# A minibinder at the surface of a Vibrio MarR family regulator

The starting design was a largely helical, 78-residue minibinder with an arginine-rich N-terminus, and it could not be placed with confidence on its target, a MarR family transcriptional regulator from Vibrio. Every structure and every effect on binding described here was computed rather than measured.

Target sequence: MFGFFKRKALKKRAFNLYKELVFGRLYEGNRFGLNAEDLCKTTGLNLFSTLNLIHRLIATGLVEEYELVDVVCYRAVNVPIYLDDTSPPSIITDYVKRAIGRVDFKGLA

Starting binder sequence: RRRRRWRYGRAEKIAAILLRIMERARGDGREYSFEEAKRAAREILAEEFPDDPELRETVENMSEERFERAAESVRRAL

Each step introduced mutations into the template, the best design up to that point, and they were carried forward only if they improved on it.

## Helix 2 and the two ends of the binder

In step 1, the model indicated that E12V greatly strengthened the interface. The binder now adopted a defined pose, with V12 of helix 2 lightly touching the target's N30, F32, G33, L68 and C73. Because these contacts were slight, the gain probably owed much to removing a carboxylate from a partly nonpolar site, where shedding its water would be costly. This variant became the template.

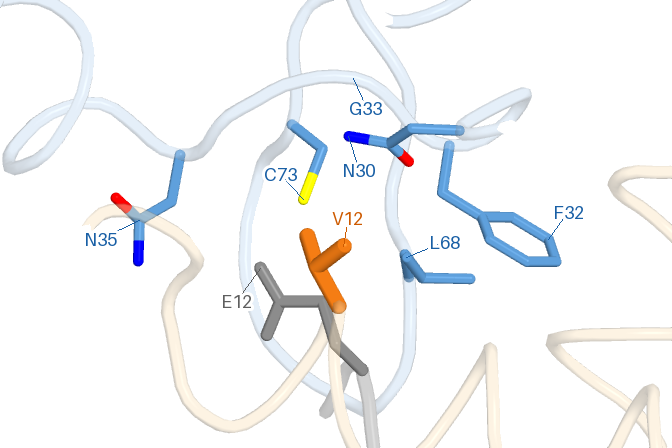
E12V beside target N30, F32, G33, L68 and C73, with the old side chain in gray, the new one in orange and the target's residues in blue. Only one of the repeated predictions is pictured each time, with dashes for its possible hydrogen bonds; the discussion ignores those that don't recur across predictions.

After R7Q+L78R in step 2, the predicted affinity was lower. In helix 1, R7 had formed a salt bridge with target E20, whereas the neutral glutamine found no lasting partner. The terminal L78 had rested against target R31 and hydrogen-bonded to it through its backbone, but arginine only grazed that residue, perhaps because both were positive. Either loss could explain the decline.

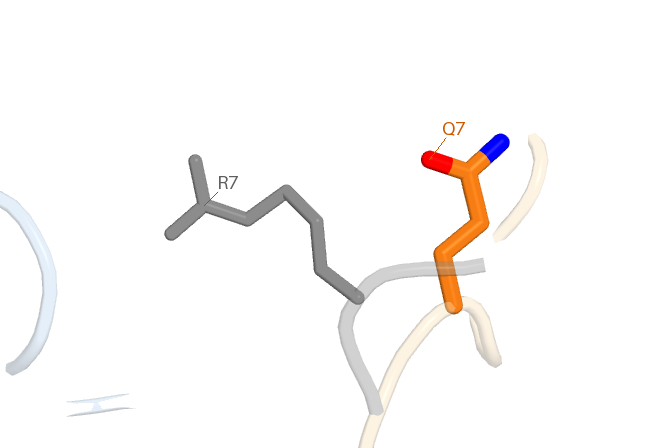
R7Q, with the old binder laid onto the new pose and no target residue near enough to draw.

The binder bearing A11F+V12Y+V74Y, in step 3, was predicted to fall far short of the template and no longer had a reliable pose. Its A11 had lain beside target L68, V69 and V71, its V12 near target F32, and its V74, in helix 5, directly against that ring. Three added aromatic rings may have overfilled this face, although their effects could not be separated.

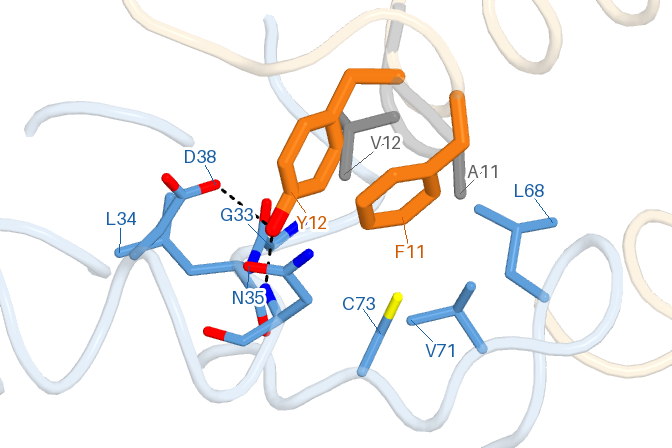
V12Y and A11F with target G33, L34, N35, D38, L68, V71 and C73.

In step 4, the R4A+A15H+L78W variant engaged the target far less strongly than the template in the model, and its placement became uncertain. The mutations removed R4, the salt-bridge partner of target E28, and enlarged the terminal residue beside target R31. They also put a polar ring where A15 had fitted against target F32 and L68, a plausible but unproven source of crowding.

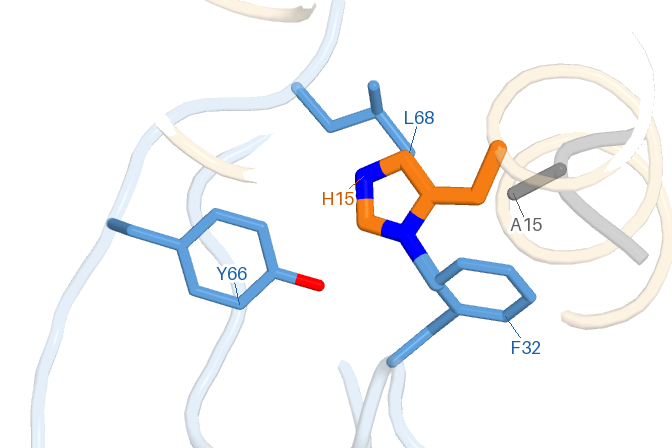
A15H with target F32, Y66 and L68.

The predicted binding of the V12S variant, in step 5, fell below that of the template. Serine traded the light contacts of valine for a hydrogen bond to the backbone of target G33. Elsewhere, binder R4 stopped packing against target E28, and binder L78 lost its hydrogen bond to target R31. The new polar bond apparently did not compensate, suggesting that a compact nonpolar side chain seated the binder better.

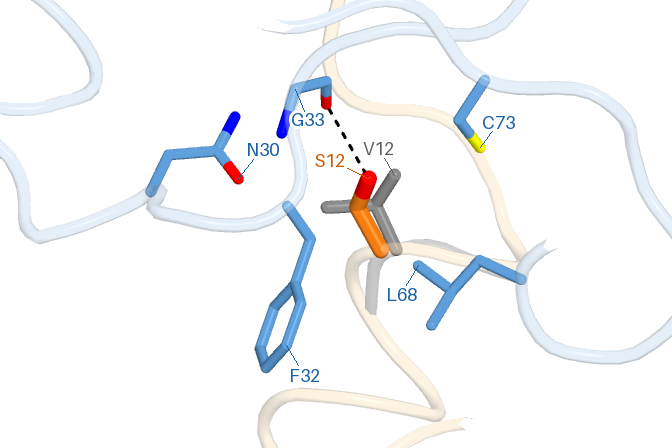
V12S with target N30, F32, G33, L68 and C73.

For R4V, in step 6, computed binding was about steady. Valine only brushed target E28, giving up the packing and salt bridge made by arginine, and binder L78 lost its hydrogen bond to target R31. However, binder R7 now paired with E28, so a neighboring arginine may have covered the loss. The template kept R4.

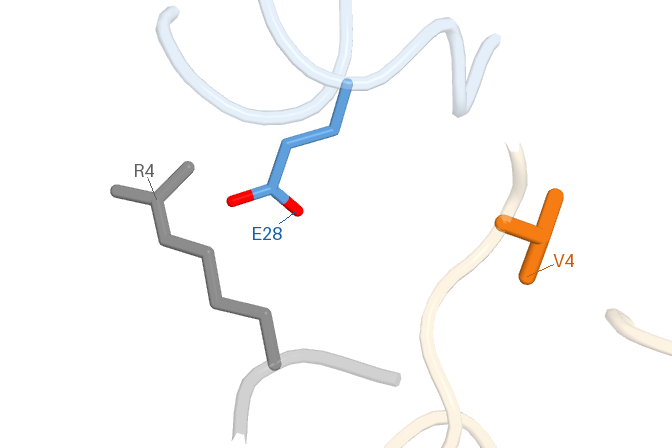
R4V near target E28, with the old binder laid onto the new pose.

## The target's F32 and its surroundings

According to the model, A16M+I17V strengthened the interface in step 7. A16, in helix 2, had scarcely reached target F32, whereas the longer, flexible methionine packed against its ring. Position 17 made no persistent contact with either side chain. In helix 1, R1 gained packing against target Y27, and R4 a backbone hydrogen bond to target E28. Methionine offered the more direct explanation, but it was not tested alone, and both mutations entered the template.

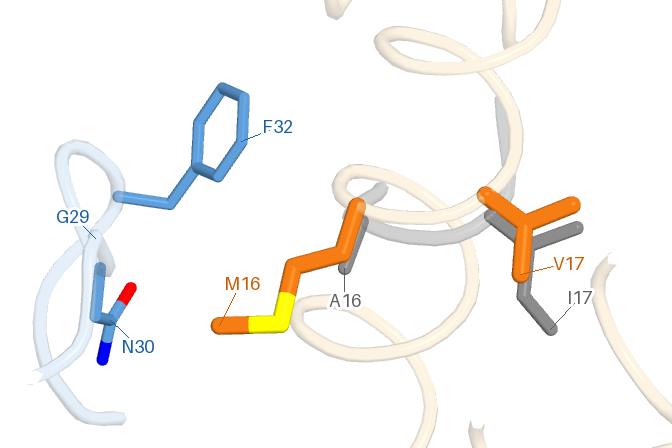
A16M and I17V with target G29, N30 and F32.

After R2Y+I14K+L19V in step 8, the expected affinity was much lower. Tyrosine packed against target F23, where R2 had only skimmed target E28, but binder R1 left target Y27 and binder R4 lost the salt bridge it now made with target E20. Position 14 stayed in marginal contact with target V69, and V19 still met target F32. The disturbed helix 1 contacts may have mattered, as may the reduced hydrophobicity of helix 2.

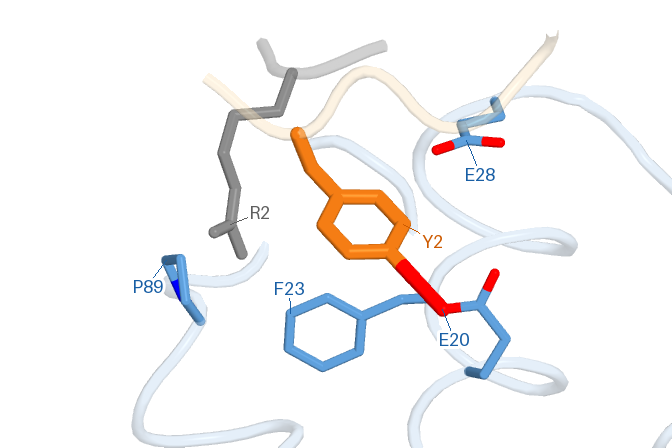
R2Y with target E20, F23, E28 and P89.

In step 9, the binder bearing R4H+L19I underperformed the template in the calculation. Isoleucine preserved the contact of L19 with target F32, and binder V12 also packed there. Histidine, shorter than arginine and mostly uncharged, kept neither the salt bridge to target E20 nor the contacts with target E28. That was the visible loss, although the earlier tolerance of R4V suggested that the need for this arginine depended on context.

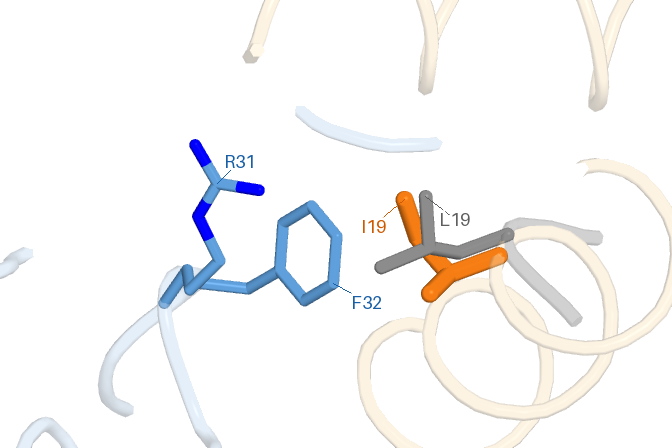
L19I with target R31 and F32.

The A11D+M16E variant of step 10 was predicted to engage the target much less strongly than the template did. Aspartate packed against target V69 and V71 more closely than alanine had, but brought its charge near target D70. Glutamate surrendered most of the methionine's contact with target F32, and helix 1 lost interactions with target E20, Y27 and E28. Acidic side chains appeared poorly matched to this largely nonpolar surface.

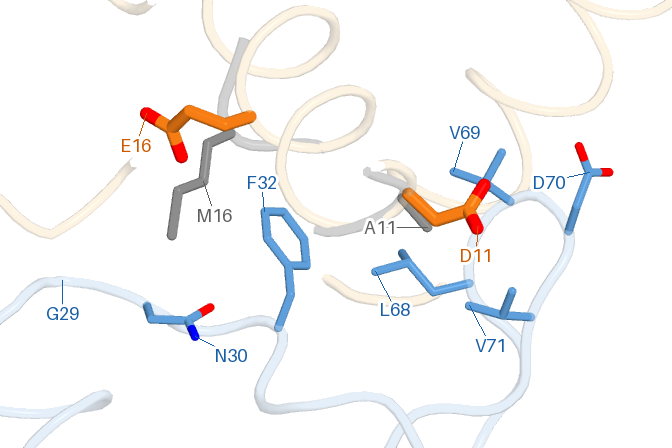
A11D and M16E with target N30, F32, L68, V69, D70 and V71.

In step 11, the modelled binding of R2W+A77Y lagged far behind that of the template. Tryptophan lost the faint contact of R2 with target E28. In helix 5, A77 had fitted against target F32 and Y66. Tyrosine kept the contact with Y66 and the backbone hydrogen bond to target R75, against which it also packed, but left F32. Binder L78 also lost its packing against target R31 and F32, as though the larger ring had displaced the C-terminus.

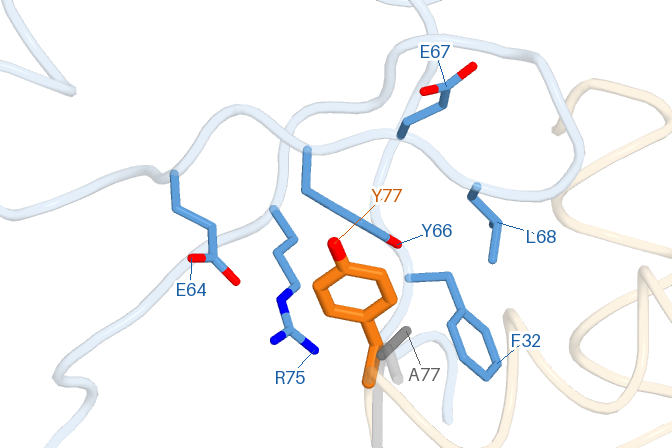
A77Y with target F32, E64, Y66, L68 and R75.

## The center and margins of the binding face

For R10I+V59I+A71M, in step 12, predicted binding was higher. These positions, in helices 2, 4 and 5, had no sustained contact with the target before or after mutation. Elsewhere, binder I14 settled against target V69, while binder R4 lost its backbone hydrogen bond to target E28. The contacts did not clearly explain the gain, which may have been indirect. All three mutations were carried forward.

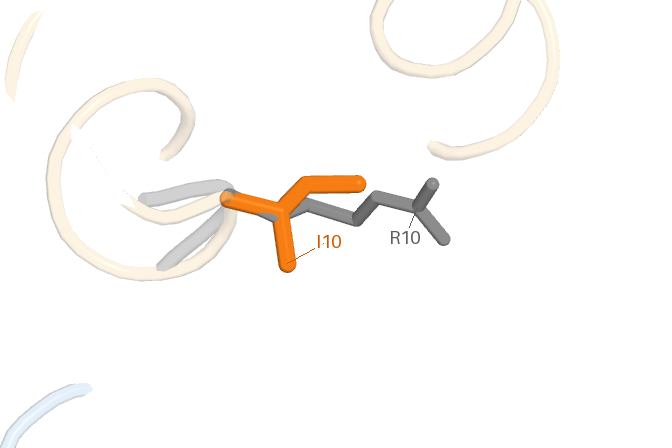
R10I, with no target residue close enough to be shown.

In step 13, the model indicated that V12E+L19E greatly weakened the interface. Both original side chains had packed against target F32. Binder E12 instead met target L34 and C73 and hydrogen-bonded to the backbone of target N35, but lay near the like charge of target D38. Binder E19 stayed on F32 and formed a salt bridge with target R31, which lost its packing with binder L78. Repulsion and desolvation probably outweighed the new bonds, consistent with the earlier benefit of removing E12.

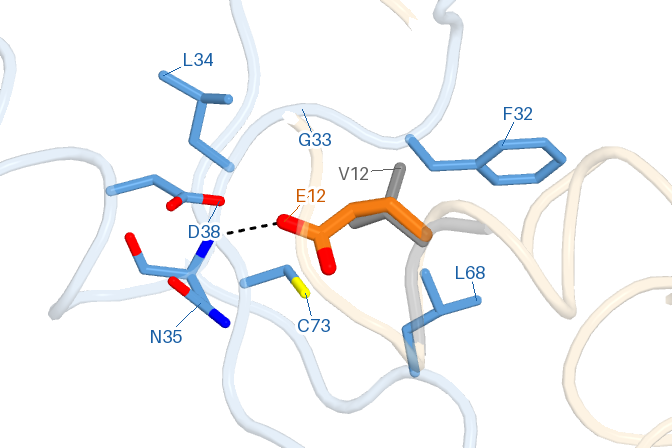
V12E with target F32, L34, N35, D38 and C73.

After Y8S+S73A in step 14, the computed affinity was far lower, and no dependable pose remained. The binder's loop residue Y8 had hydrogen-bonded to target E28 while lying against target N30 and L34, and S73 in helix 5 had bonded to the backbone of target V69. Serine lacks the reach of tyrosine, and alanine has no hydroxyl, so either mutation could have removed a contact that positioned the binder.

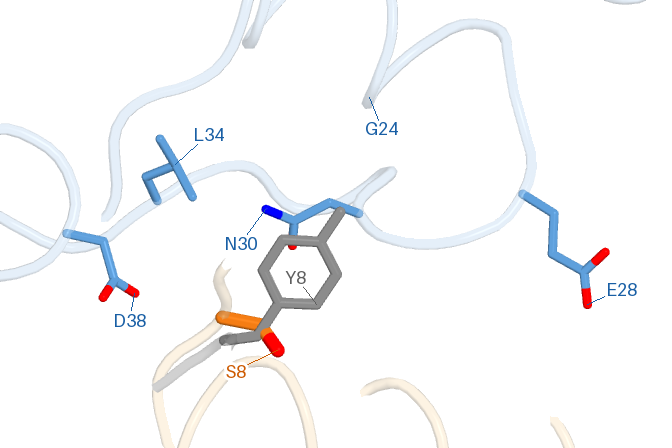
Y8S with target G24, E28, N30, L34 and D38.

The binder bearing R66K, in step 15, was predicted to perform like the template. Neither side chain made a lasting contact with the target from this helix 5 position, and the positive charge was conserved, which probably explained the indifference. The template was left unchanged.

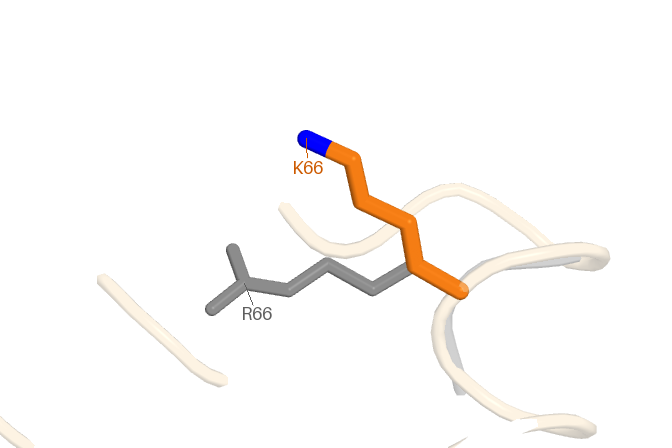
R66K, with no target residue within drawing distance.

## Contacts spanning the target's loops and strands

In step 16, the Y8R+M16R+A77L variant engaged the target far more weakly than the template in the model, and could not be placed reliably. Arginines replaced Y8, which had packed against target N30 and L34, and M16, which had covered target N30 and F32. Leucine added bulk where A77 had met target F32 and Y66. Buried charge and crowding were both plausible causes.

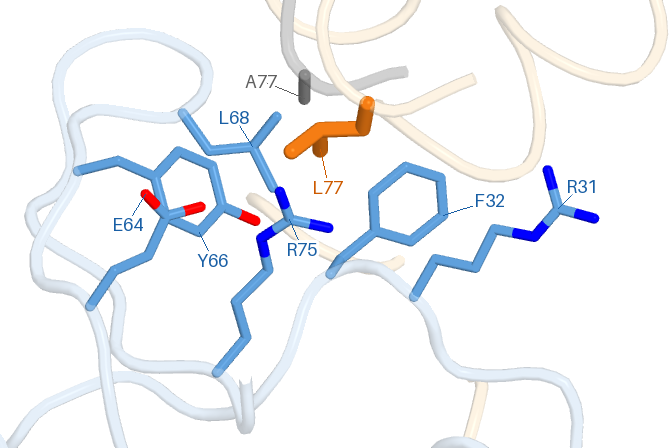
A77L with target R31, F32, Y66, L68 and R75.

The predicted binding of R7K+I14A+M16S, in step 17, was far below that of the template. Lysine paired with target E20, where R7 had by then only grazed target D38, but binder R4 lost its hold on target E20 and E28. The shortened residues 14 and 16 scarcely reached target V69 and F32, respectively. Binder R66 and R69 gained salt bridges with target D70, yet such ion pairs seemed a poor substitute for nonpolar packing.

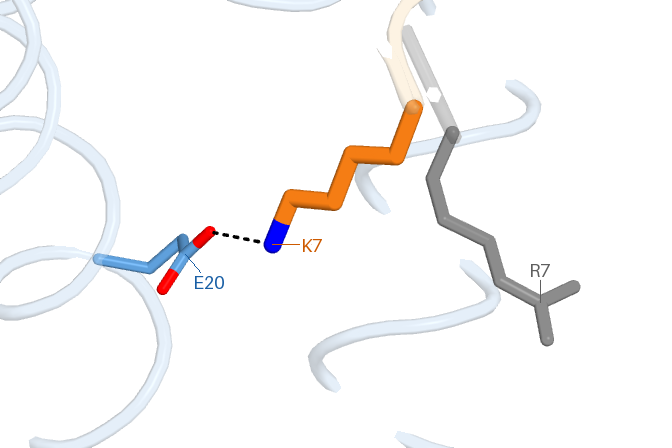
R7K with target E20.

For A77V+L78F, in step 18, modelled binding was much lower. Valine still packed against target F32 and Y66 but lost the backbone hydrogen bond to target R75. Phenylalanine lay against target R31 and F32, without the backbone hydrogen bond that leucine had made to R31. The larger side chains may have shifted the binder's main chain away from both arginines.

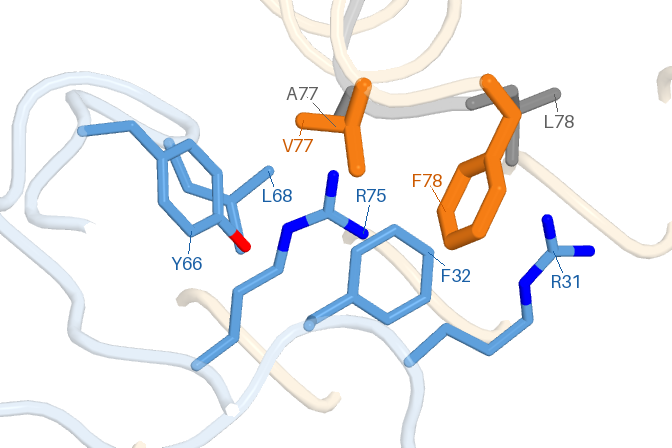
A77V and L78F with target R31, F32, Y66, L68 and R75.

In step 19, the model suggested that I14W+L78E severely weakened the interface. Despite its size, tryptophan made less contact with target V69 than isoleucine had. Glutamate formed no salt bridge with target R31 and gave up the packing and backbone hydrogen bond of leucine. Binder R66 gained a salt bridge with target D70 as binder R4 lost its own with target E20. Fit appeared to matter more than size or complementary charge.

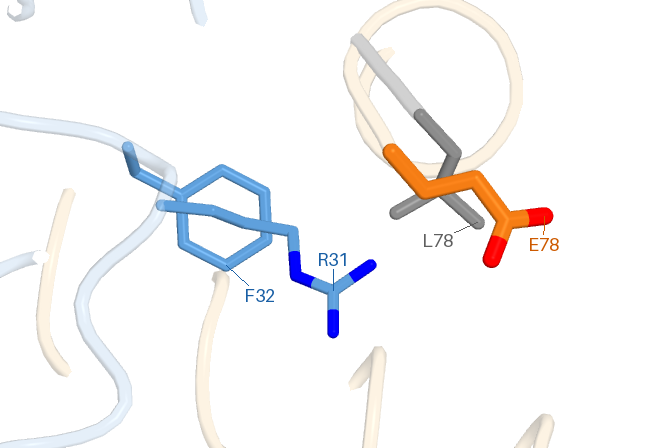
L78E with target R31 and F32.

## The interface as a whole

The best design was the template established in step 12, carrying R10I+V59I+A71M on top of E12V and A16M+I17V. It had a confidently modelled interface and was predicted to bind far better than the starting design.

Final binder sequence: RRRRRWRYGIAVKIAMVLLRIMERARGDGREYSFEEAKRAAREILAEEFPDDPELRETIENMSEERFERAMESVRRAL

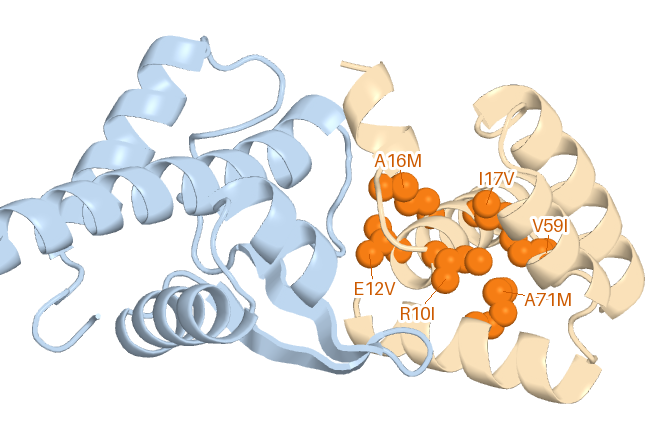
The whole final complex, with the target in pale blue, the binder in pale orange and the side chains that differ from the start as orange spheres.

The predictions favored a binder that surrounded the target's F32 with nonpolar side chains, supplied by V12, A15, M16 and L19 in helix 2 and by V74 and A77 in helix 5. The preferred arrangement had a compact hydrophobe at position 12, a longer one at 16 and alanines at 15 and 77. Binder A11, I14 and A70 extended this surface over target V69 and V71.

Polar contacts bordered that patch. Binder R4 supplied a positive charge to target E20, and binder Y8 combined aromatic packing with a hydrogen bond to target E28, while the small polar S73 bonded to the backbone of target V69. The binder's backbone at G9, A77 and L78 bonded to target D38, R75 and R31, respectively, with leucine the favored terminal residue.

The predictions argued against acidic residues on the contact face of helix 2, shorter side chains at binder positions 14 and 16, added bulk at 15, 77 and 78, and the joint loss of Y8 and S73. Most of these cautions came from combined mutations, and only the preference for valine over glutamate or serine at position 12 was isolated. Overall, the model favored keeping close nonpolar packing and the terminal backbone hydrogen bonds over adding salt bridges at their expense.